# Fitting a nanobody to a DUF424 family protein

The site on this DUF424 family protein, from the DPANN group, poses a mixed chemical problem. Its strands carry aliphatic and aromatic side chains among polar residues and exposed backbone, so a binder has to cover greasy surface while satisfying the hydrogen-bonding groups it buries.

Target sequence: MIVKVHSTPNGKLFAICDSDILGRVFEEKGRQLDLSSRFYQGEEMPEHELGKLLKDCYVINAVGKKSVAFLVRLKLIDDKNVMTIDNIPYAQCAISPL

Starting nanobody: QVQLQESGGGLVQPGGSLRLSCAASGRTFISFYMGWFRQAPGKGREFVASIDFFGILRDYTDSVKGRFTISRDNAKNTMYLQMNNLKPEDTATYYCARTNSLFAGRPPEDYEHWGQGTQVTVSS

Folding the sequences together gives this model.
Amino acid sequence: MIVKVHSTPNGKLFAICDSDILGRVFEEKGRQLDLSSRFYQGEEMPEHELGKLLKDCYVINAVGKKSVAFLVRLKLIDDKNVMTIDNIPYAQCAISPL
Amino acid sequence: QVQLQESGGGLVQPGGSLRLSCAASGRTFISFYMGWFRQAPGKGREFVASIDFFGILRDYTDSVKGRFTISRDNAKNTMYLQMNNLKPEDTATYYCARTNSLFAGRPPEDYEHWGQGTQVTVSS
Repeated sequence: MIVKVHSTPNGKLFAICDSDILGRVFEEKGRQLDLSSRFYQGEEMPEHELGKLLKDCYVINAVGKKSVAFLVRLKLIDDKNVMTIDNIPYAQCAISPL
Repeated sequence: QVQLQESGGGLVQPGGSLRLSCAASGRTFISFYMGWFRQAPGKGREFVASIDFFGILRDYTDSVKGRFTISRDNAKNTMYLQMNNLKPEDTATYYCARTNSLFAGRPPEDYEHWGQGTQVTVSS
């Protein structure tokens, strides 16, 4: 999985993407999913390393079958809340104090 | 204590271009979705376009697709709408909106905070 970490005043944002879809654009019914952005130009990271870092995250955005499935397995995302654009899964979660 | 301020509206001839800006101020939760809506006199508020926080998921109503481009700059807390090839039917008051919900569709009720609006008039 490709992982890019962004720092904000509210915490760390994780942009997570499958390696095989990075740089591609998907489109469905007026919606466009654009993974060519520099925002997703991170580094390859194995699941075990990413799992440790996610304990300190504020927001996660995940795109792709592998990336979304990983977050579902960690129970960070309910599979009912996964969106698809041109059969590409997209999901977000927030891990912040209420 | 979130304030949204639109700018960049005006009068333009058909085929012209305008760029709208929406600056957010005040401390708030992340704007997971920001969007543009418009309202012509005597009509309801209509969805135009939306963008997620990460700038990778964009949605456009059919009548503006290919002509309008939504973008955002999170470092400046500002969203933009580039409007090209403007038509008289694009004449409306344009409103920016935001939500900190993780999920937002096209209905206006999915958005929590709204700007005051900026007028766009396309006239020959």

All structures and binding effects here are computed predictions, not experimental measurements. Residues are numbered sequentially along each chain, without an antibody scheme.

At the start, the nanobody's CDR2 and adjoining framework pair with the backbone of target Gly30, Gln32 and Asp34, while CDR1 and CDR3 meet around target Gln92. Each mutant is compared with the parent sequence, meaning the best design so far.

## F54V

Binder Phe54, in CDR2, lies against target Leu13, Phe39, Val59 and Asn61. With valine here, the mutant is predicted to bind better and becomes the parent sequence. Val54 retains target Phe39 and Asn61, while binder Lys65 loses its salt bridge to target Glu27. Since contacts are lost, the benefit may come from an easier fit for the compact side chain.

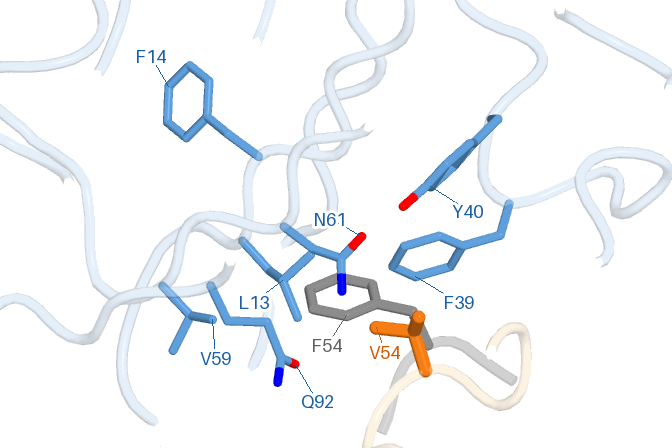
F54V, with the old side chain gray, the new one orange and target residues, including Leu13, Phe39 and Asn61, blue. Here and below, any dashes link polar atoms that lie close in one sampled model; the discussion ignores those that don't recur across predictions.

## R58S

Serine replaces binder Arg58, whose backbone hydrogen-bonds to that of target Gln32. The modelled interaction gets weaker, so arginine stays. The backbone bond survives, leaving the loss unexplained by contacts; perhaps arginine supports the strand's shape or contributes longer-range electrostatics.

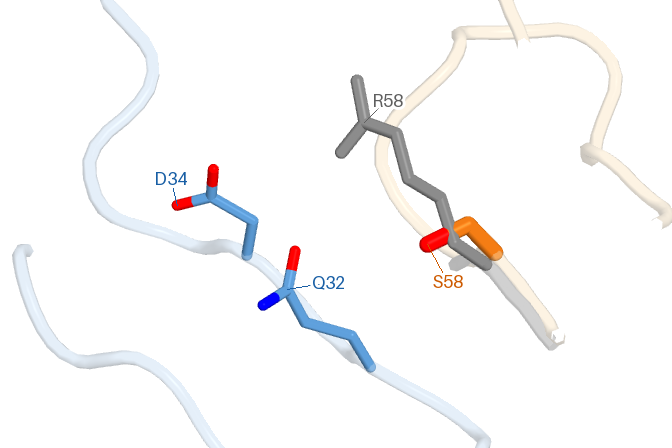
R58S beside target Gln32 and Asp34.

## F32Y/D52S/I56M

In CDR1, Phe32 touches target Val59, Gln92 and Ala94. In CDR2, Asp52 hydrogen-bonds to target Tyr90, and Ile56 sits among target Leu33, Asp34, Tyr40 and Tyr90. Changing all three is predicted to diminish binding sharply, and the mutant is dropped. It cannot be placed reliably on the target. Losing the carboxylate or isoleucine's branched shape could matter, but the changes cannot be separated.

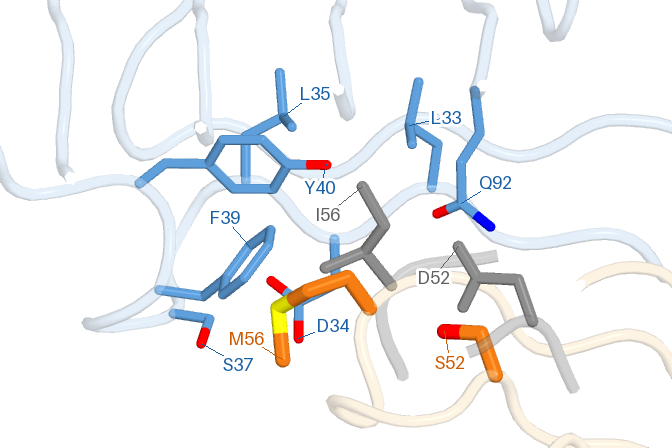
I56M and D52S near target Leu33, Asp34 and Tyr40.

## T28N

Thr28 of CDR1, which only grazes target Asn10, becomes asparagine. Predicted binding is essentially unchanged, and the parent sequence stands. Asn28 finds no lasting partner, suggesting a peripheral position. Elsewhere, binder Lys65 regains target Glu27 and binder Arg106 bonds to the backbone of target Lys29, while binder Phe32 loses target Val59.

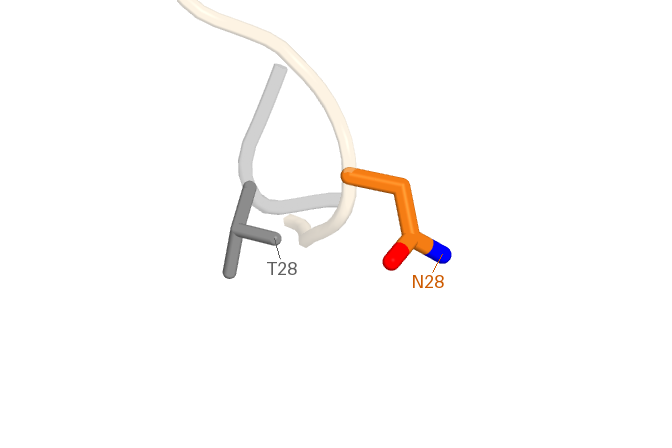
T28N, with the old binder laid onto the new pose and no target residue near enough to draw.

## D59W

This change puts tryptophan in place of CDR2's Asp59, which rests against target Arg31. The predicted effect is strongly negative, so aspartate is kept. No dependable bound structure emerges. A small acidic group plausibly suits the neighboring arginine, where a bulky indole might disturb the backbone pairing.

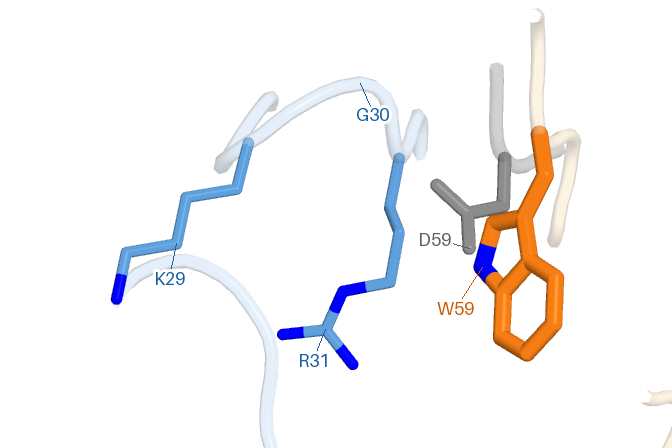
D59W beside target Lys29, Gly30 and Arg31.

## L57S

Binder Leu57, here changed to serine, nestles among target Leu33, Met83, Ile85 and Tyr90. The mutant is expected to be a much weaker binder and is set aside. Its placement is uncertain, but a short polar side chain would probably leave this hydrophobic patch poorly covered.

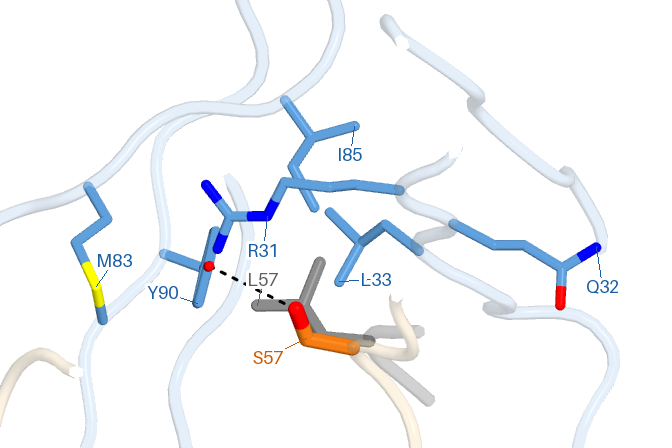
L57S among target Leu33, Met83, Ile85 and Tyr90.

## T28H/F53T/R58S

Binder Thr28 skims target Asn10, binder Phe53 touches target Leu13, and binder Arg58 pairs with target Gln32. With all three replaced, the design is predicted to bind worse and is not kept. Hydrogen bonds appear from the binder's His28 backbone, Thr53 and Asp52 to target Asn10, Gln92 and Asn61, respectively, and Ser58 preserves the pairing. R58S is unfavorable alone and may account for the loss.

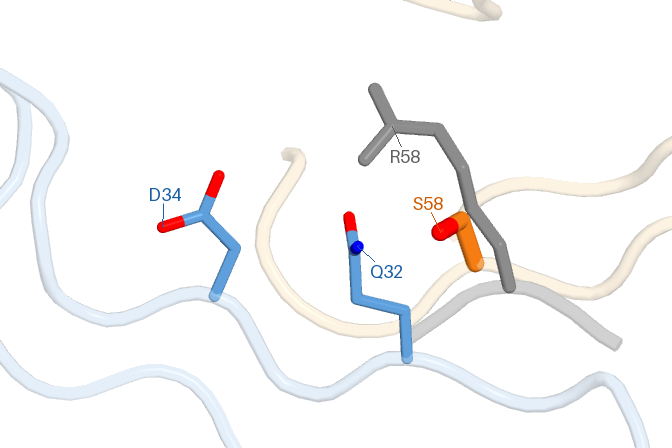
The R58S change of this mutant, near target Gln32 and Asp34.

## Y33E/V54F/R58K

Tyr33 of CDR1 lightly brushes target Met83, Tyr90 and Gln92. It changes along with binder Val54, against target Phe39 and Asn61, and binder Arg58, paired with target Gln32. The modelled interaction gets far weaker, and nothing carries forward. There is no trustworthy pose to inspect. Restoring phenylalanine undoes an earlier gain, and glutamate may be costly near nonpolar surface.

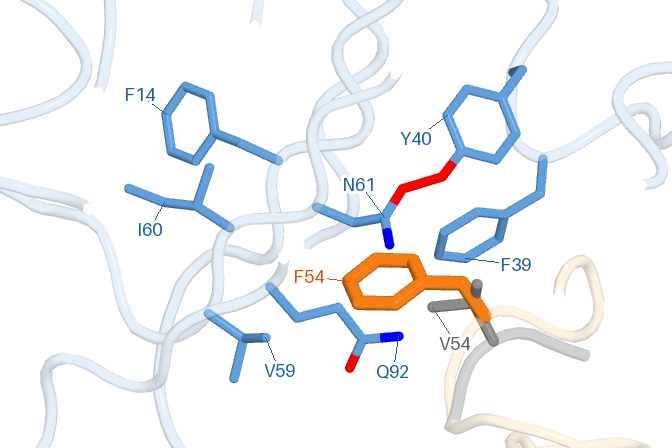
V54F near target Phe39, Tyr40, Val59 and Asn61.

## R106K

Lysine replaces Arg106 of CDR3, which makes only glancing contact with target Lys29 and Gly30. The mutant is predicted to bind far worse, so arginine remains. Lys106 has no persistent contact with the target. Such marginal contacts do not explain so large an effect, though positive charge alone appears insufficient.

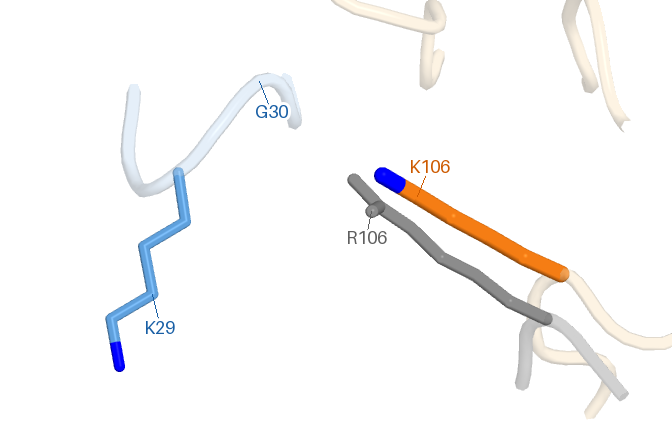
R106K beside target Lys29 and Gly30.

## F29S/V54F/R58K

Phe29 of CDR1 has no stable target partner, while binder Val54 meets target Phe39 and Asn61 and binder Arg58 pairs with target Gln32. Together the changes have a strongly negative predicted effect and are discarded. Ser29 grazes target Tyr58, Phe54 adds target Val59 and Ile60, and Lys58 keeps the backbone bond. Binder Lys65 and Phe103 also gain target Glu27 and Asn81, respectively. Crowding at binder position 54, or lost support within CDR1, might outweigh these additions.

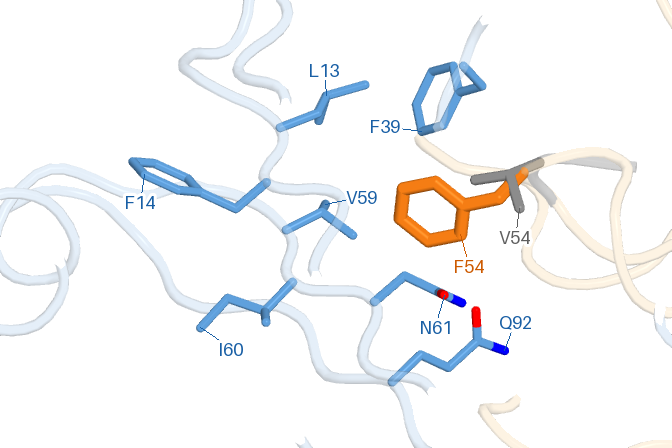
V54F among target Phe39, Val59, Ile60 and Asn61.

## L102F/F103L/A104M

In CDR3, Leu102 touches target Gln92 and Cys93, Phe103 touches target Met83, and Ala104 has no regular partner. Replacing them is predicted to boost binding, and this mutant becomes the parent sequence. Phe102 meets target Asn81 and Cys93, while Leu103 meets target Asn81 and Met83. Met104 also covers target Met83 and hydrogen-bonds through its backbone to target Arg31, and binder Lys65 recovers its salt bridge. The loop probably fits better as a whole, with no single change isolated.

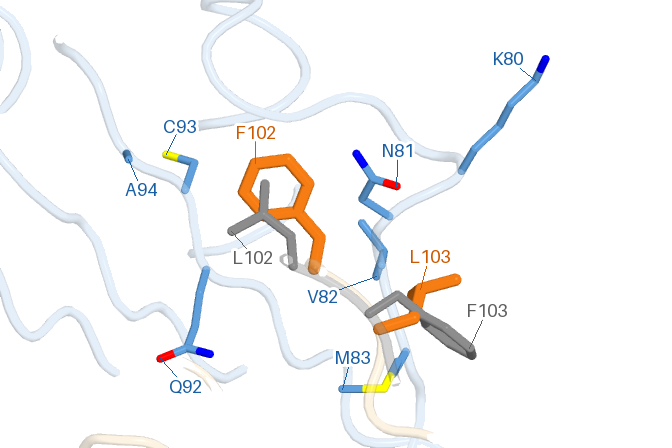
L102F and F103L near target Asn81, Met83 and Cys93.

## R106Q

Binder Arg106, now just brushing target Gly30, becomes glutamine. The result is expected to be a far weaker binder and is dropped. Its bound arrangement is unresolved. With lysine also unfavorable, arginine's guanidinium group or reach may matter, although the contacts do not show how.

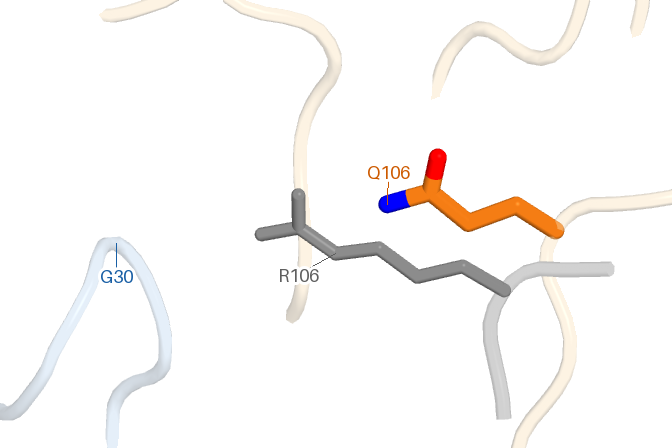
R106Q beside target Gly30.

## L57F

Phenylalanine takes the place of binder Leu57, currently against target Leu33, Ile85 and Tyr90. The modelled interaction gets much weaker, so leucine stays. The ring retains target Ile85 and Tyr90 but trades target Leu33 for Arg31. Binder Lys65 and Met104 lose their hydrogen bonds to target Lys29 and Arg31. Taken with the serine mutant, this suggests that the patch selects for size and shape as well as hydrophobicity.

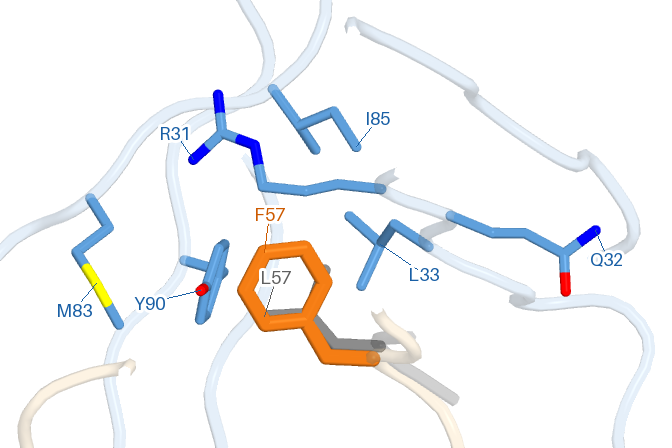
L57F among target Arg31, Leu33, Ile85 and Tyr90.

## F32M/Y33I/R58I

Binder Phe32 covers target Gln92, Cys93 and Ala94; binder Tyr33 skirts target Met83, Tyr90 and Gln92; and binder Arg58 pairs with target Gln32. The triple change is predicted to diminish binding greatly, leaving the parent sequence in place. No reliable complex is obtained. Removing neighboring rings may reshape CDR1, but losing the arginine could also contribute.

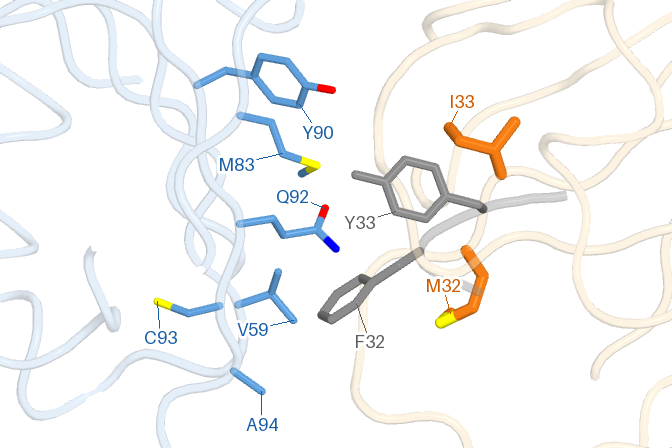
F32M and Y33I near target Met83, Tyr90, Gln92 and Ala94.

## I30V/F32Y/F53I

These changes affect binder Ile30, against target Tyr58 and Val59; binder Phe32, over target Gln92 to Ala94; and binder Phe53, against target Leu13. The predicted effect is negative, and none is retained. Tyr32 adds hydrogen bonds with target Gln92 and Ala94, and Ile53 shifts to target Val59 and Gln92, but Val30 scarcely reaches target Tyr58. The new polar contacts may not repay the lost hydrophobic packing.

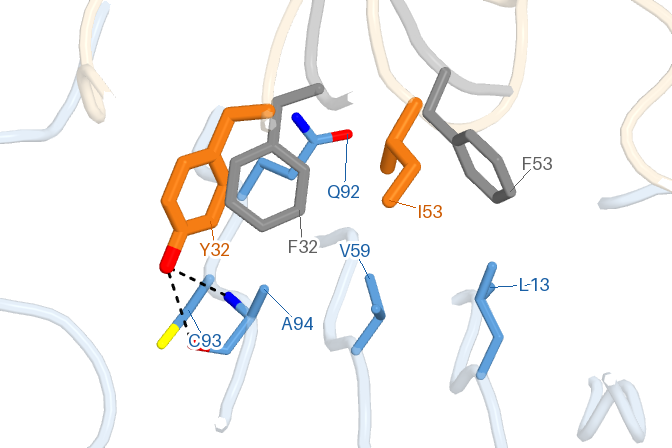
F32Y and F53I near target Leu13, Val59, Gln92 and Ala94.

## N100S/F102Y/G105S

Within CDR3, Phe102 lies against target Asn81 and Cys93, whereas Asn100 and Gly105 make no sustained target contact. This mutant is predicted to bind better and is carried forward. Tyr102 keeps the ring's partners, adds target Gln92 and hydrogen-bonds to the backbone of target Ala94, while binder Ile30 loses target Val59. The new bond is a plausible cause, but the serines, though still without partners, may influence loop shape.

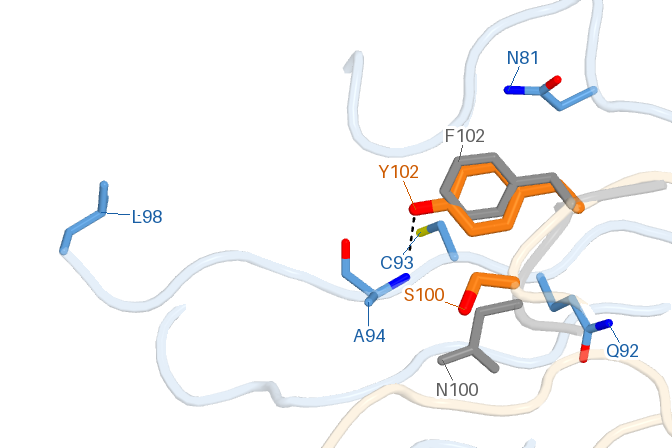
F102Y and N100S near target Asn81, Gln92, Cys93 and Ala94.

## F54V/N100S/F102Y/F103L/A104M/G105S combined

The best design overall carries these changes, with binder position 102 passing from leucine through phenylalanine to tyrosine. It is predicted to bind far better than the starting nanobody, with a confidently modelled interface.

Final sequence: QVQLQESGGGLVQPGGSLRLSCAASGRTFISFYMGWFRQAPGKGREFVASIDFVGILRDYTDSVKGRFTISRDNAKNTMYLQMNNLKPEDTATYYCARTSSYLMSRPPEDYEHWGQGTQVTVSS

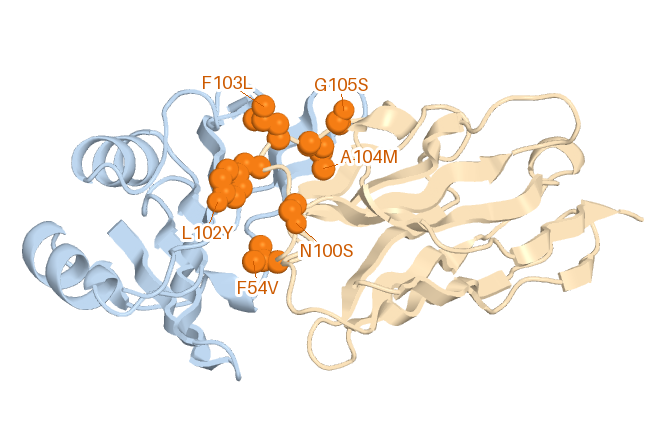
The final complex, with the target pale blue, the binder pale orange and side chains that differ from the start as orange spheres.

The predictions favor a binder whose Ile56, Arg58 and Tyr60 pair with the backbone of target Asp34, Gln32 and Gly30. Beside that pairing, they favor compact Val54 against target Phe39 and medium-sized, aliphatic Leu57 against target Leu33, Ile85 and Tyr90. Binder Asp52, Asp59 and Lys65 supply polar partners for target Tyr90, Arg31 and Glu27.

Across the rest of the site, the favored binder keeps nonpolar Ile30 and aromatic Phe32 and Phe53, though these are varied only in combinations. Its CDR3 offers Tyr102 to the backbone of target Ala94 and covers target Met83 with hydrophobic Leu103 and Met104.

On the binder, the predictions argue against a large ring at 54, 57 or 59, serine at 57 or 58, and even conservative replacement of Arg106. They favor side chains sized to their surroundings over changes that merely add contacts.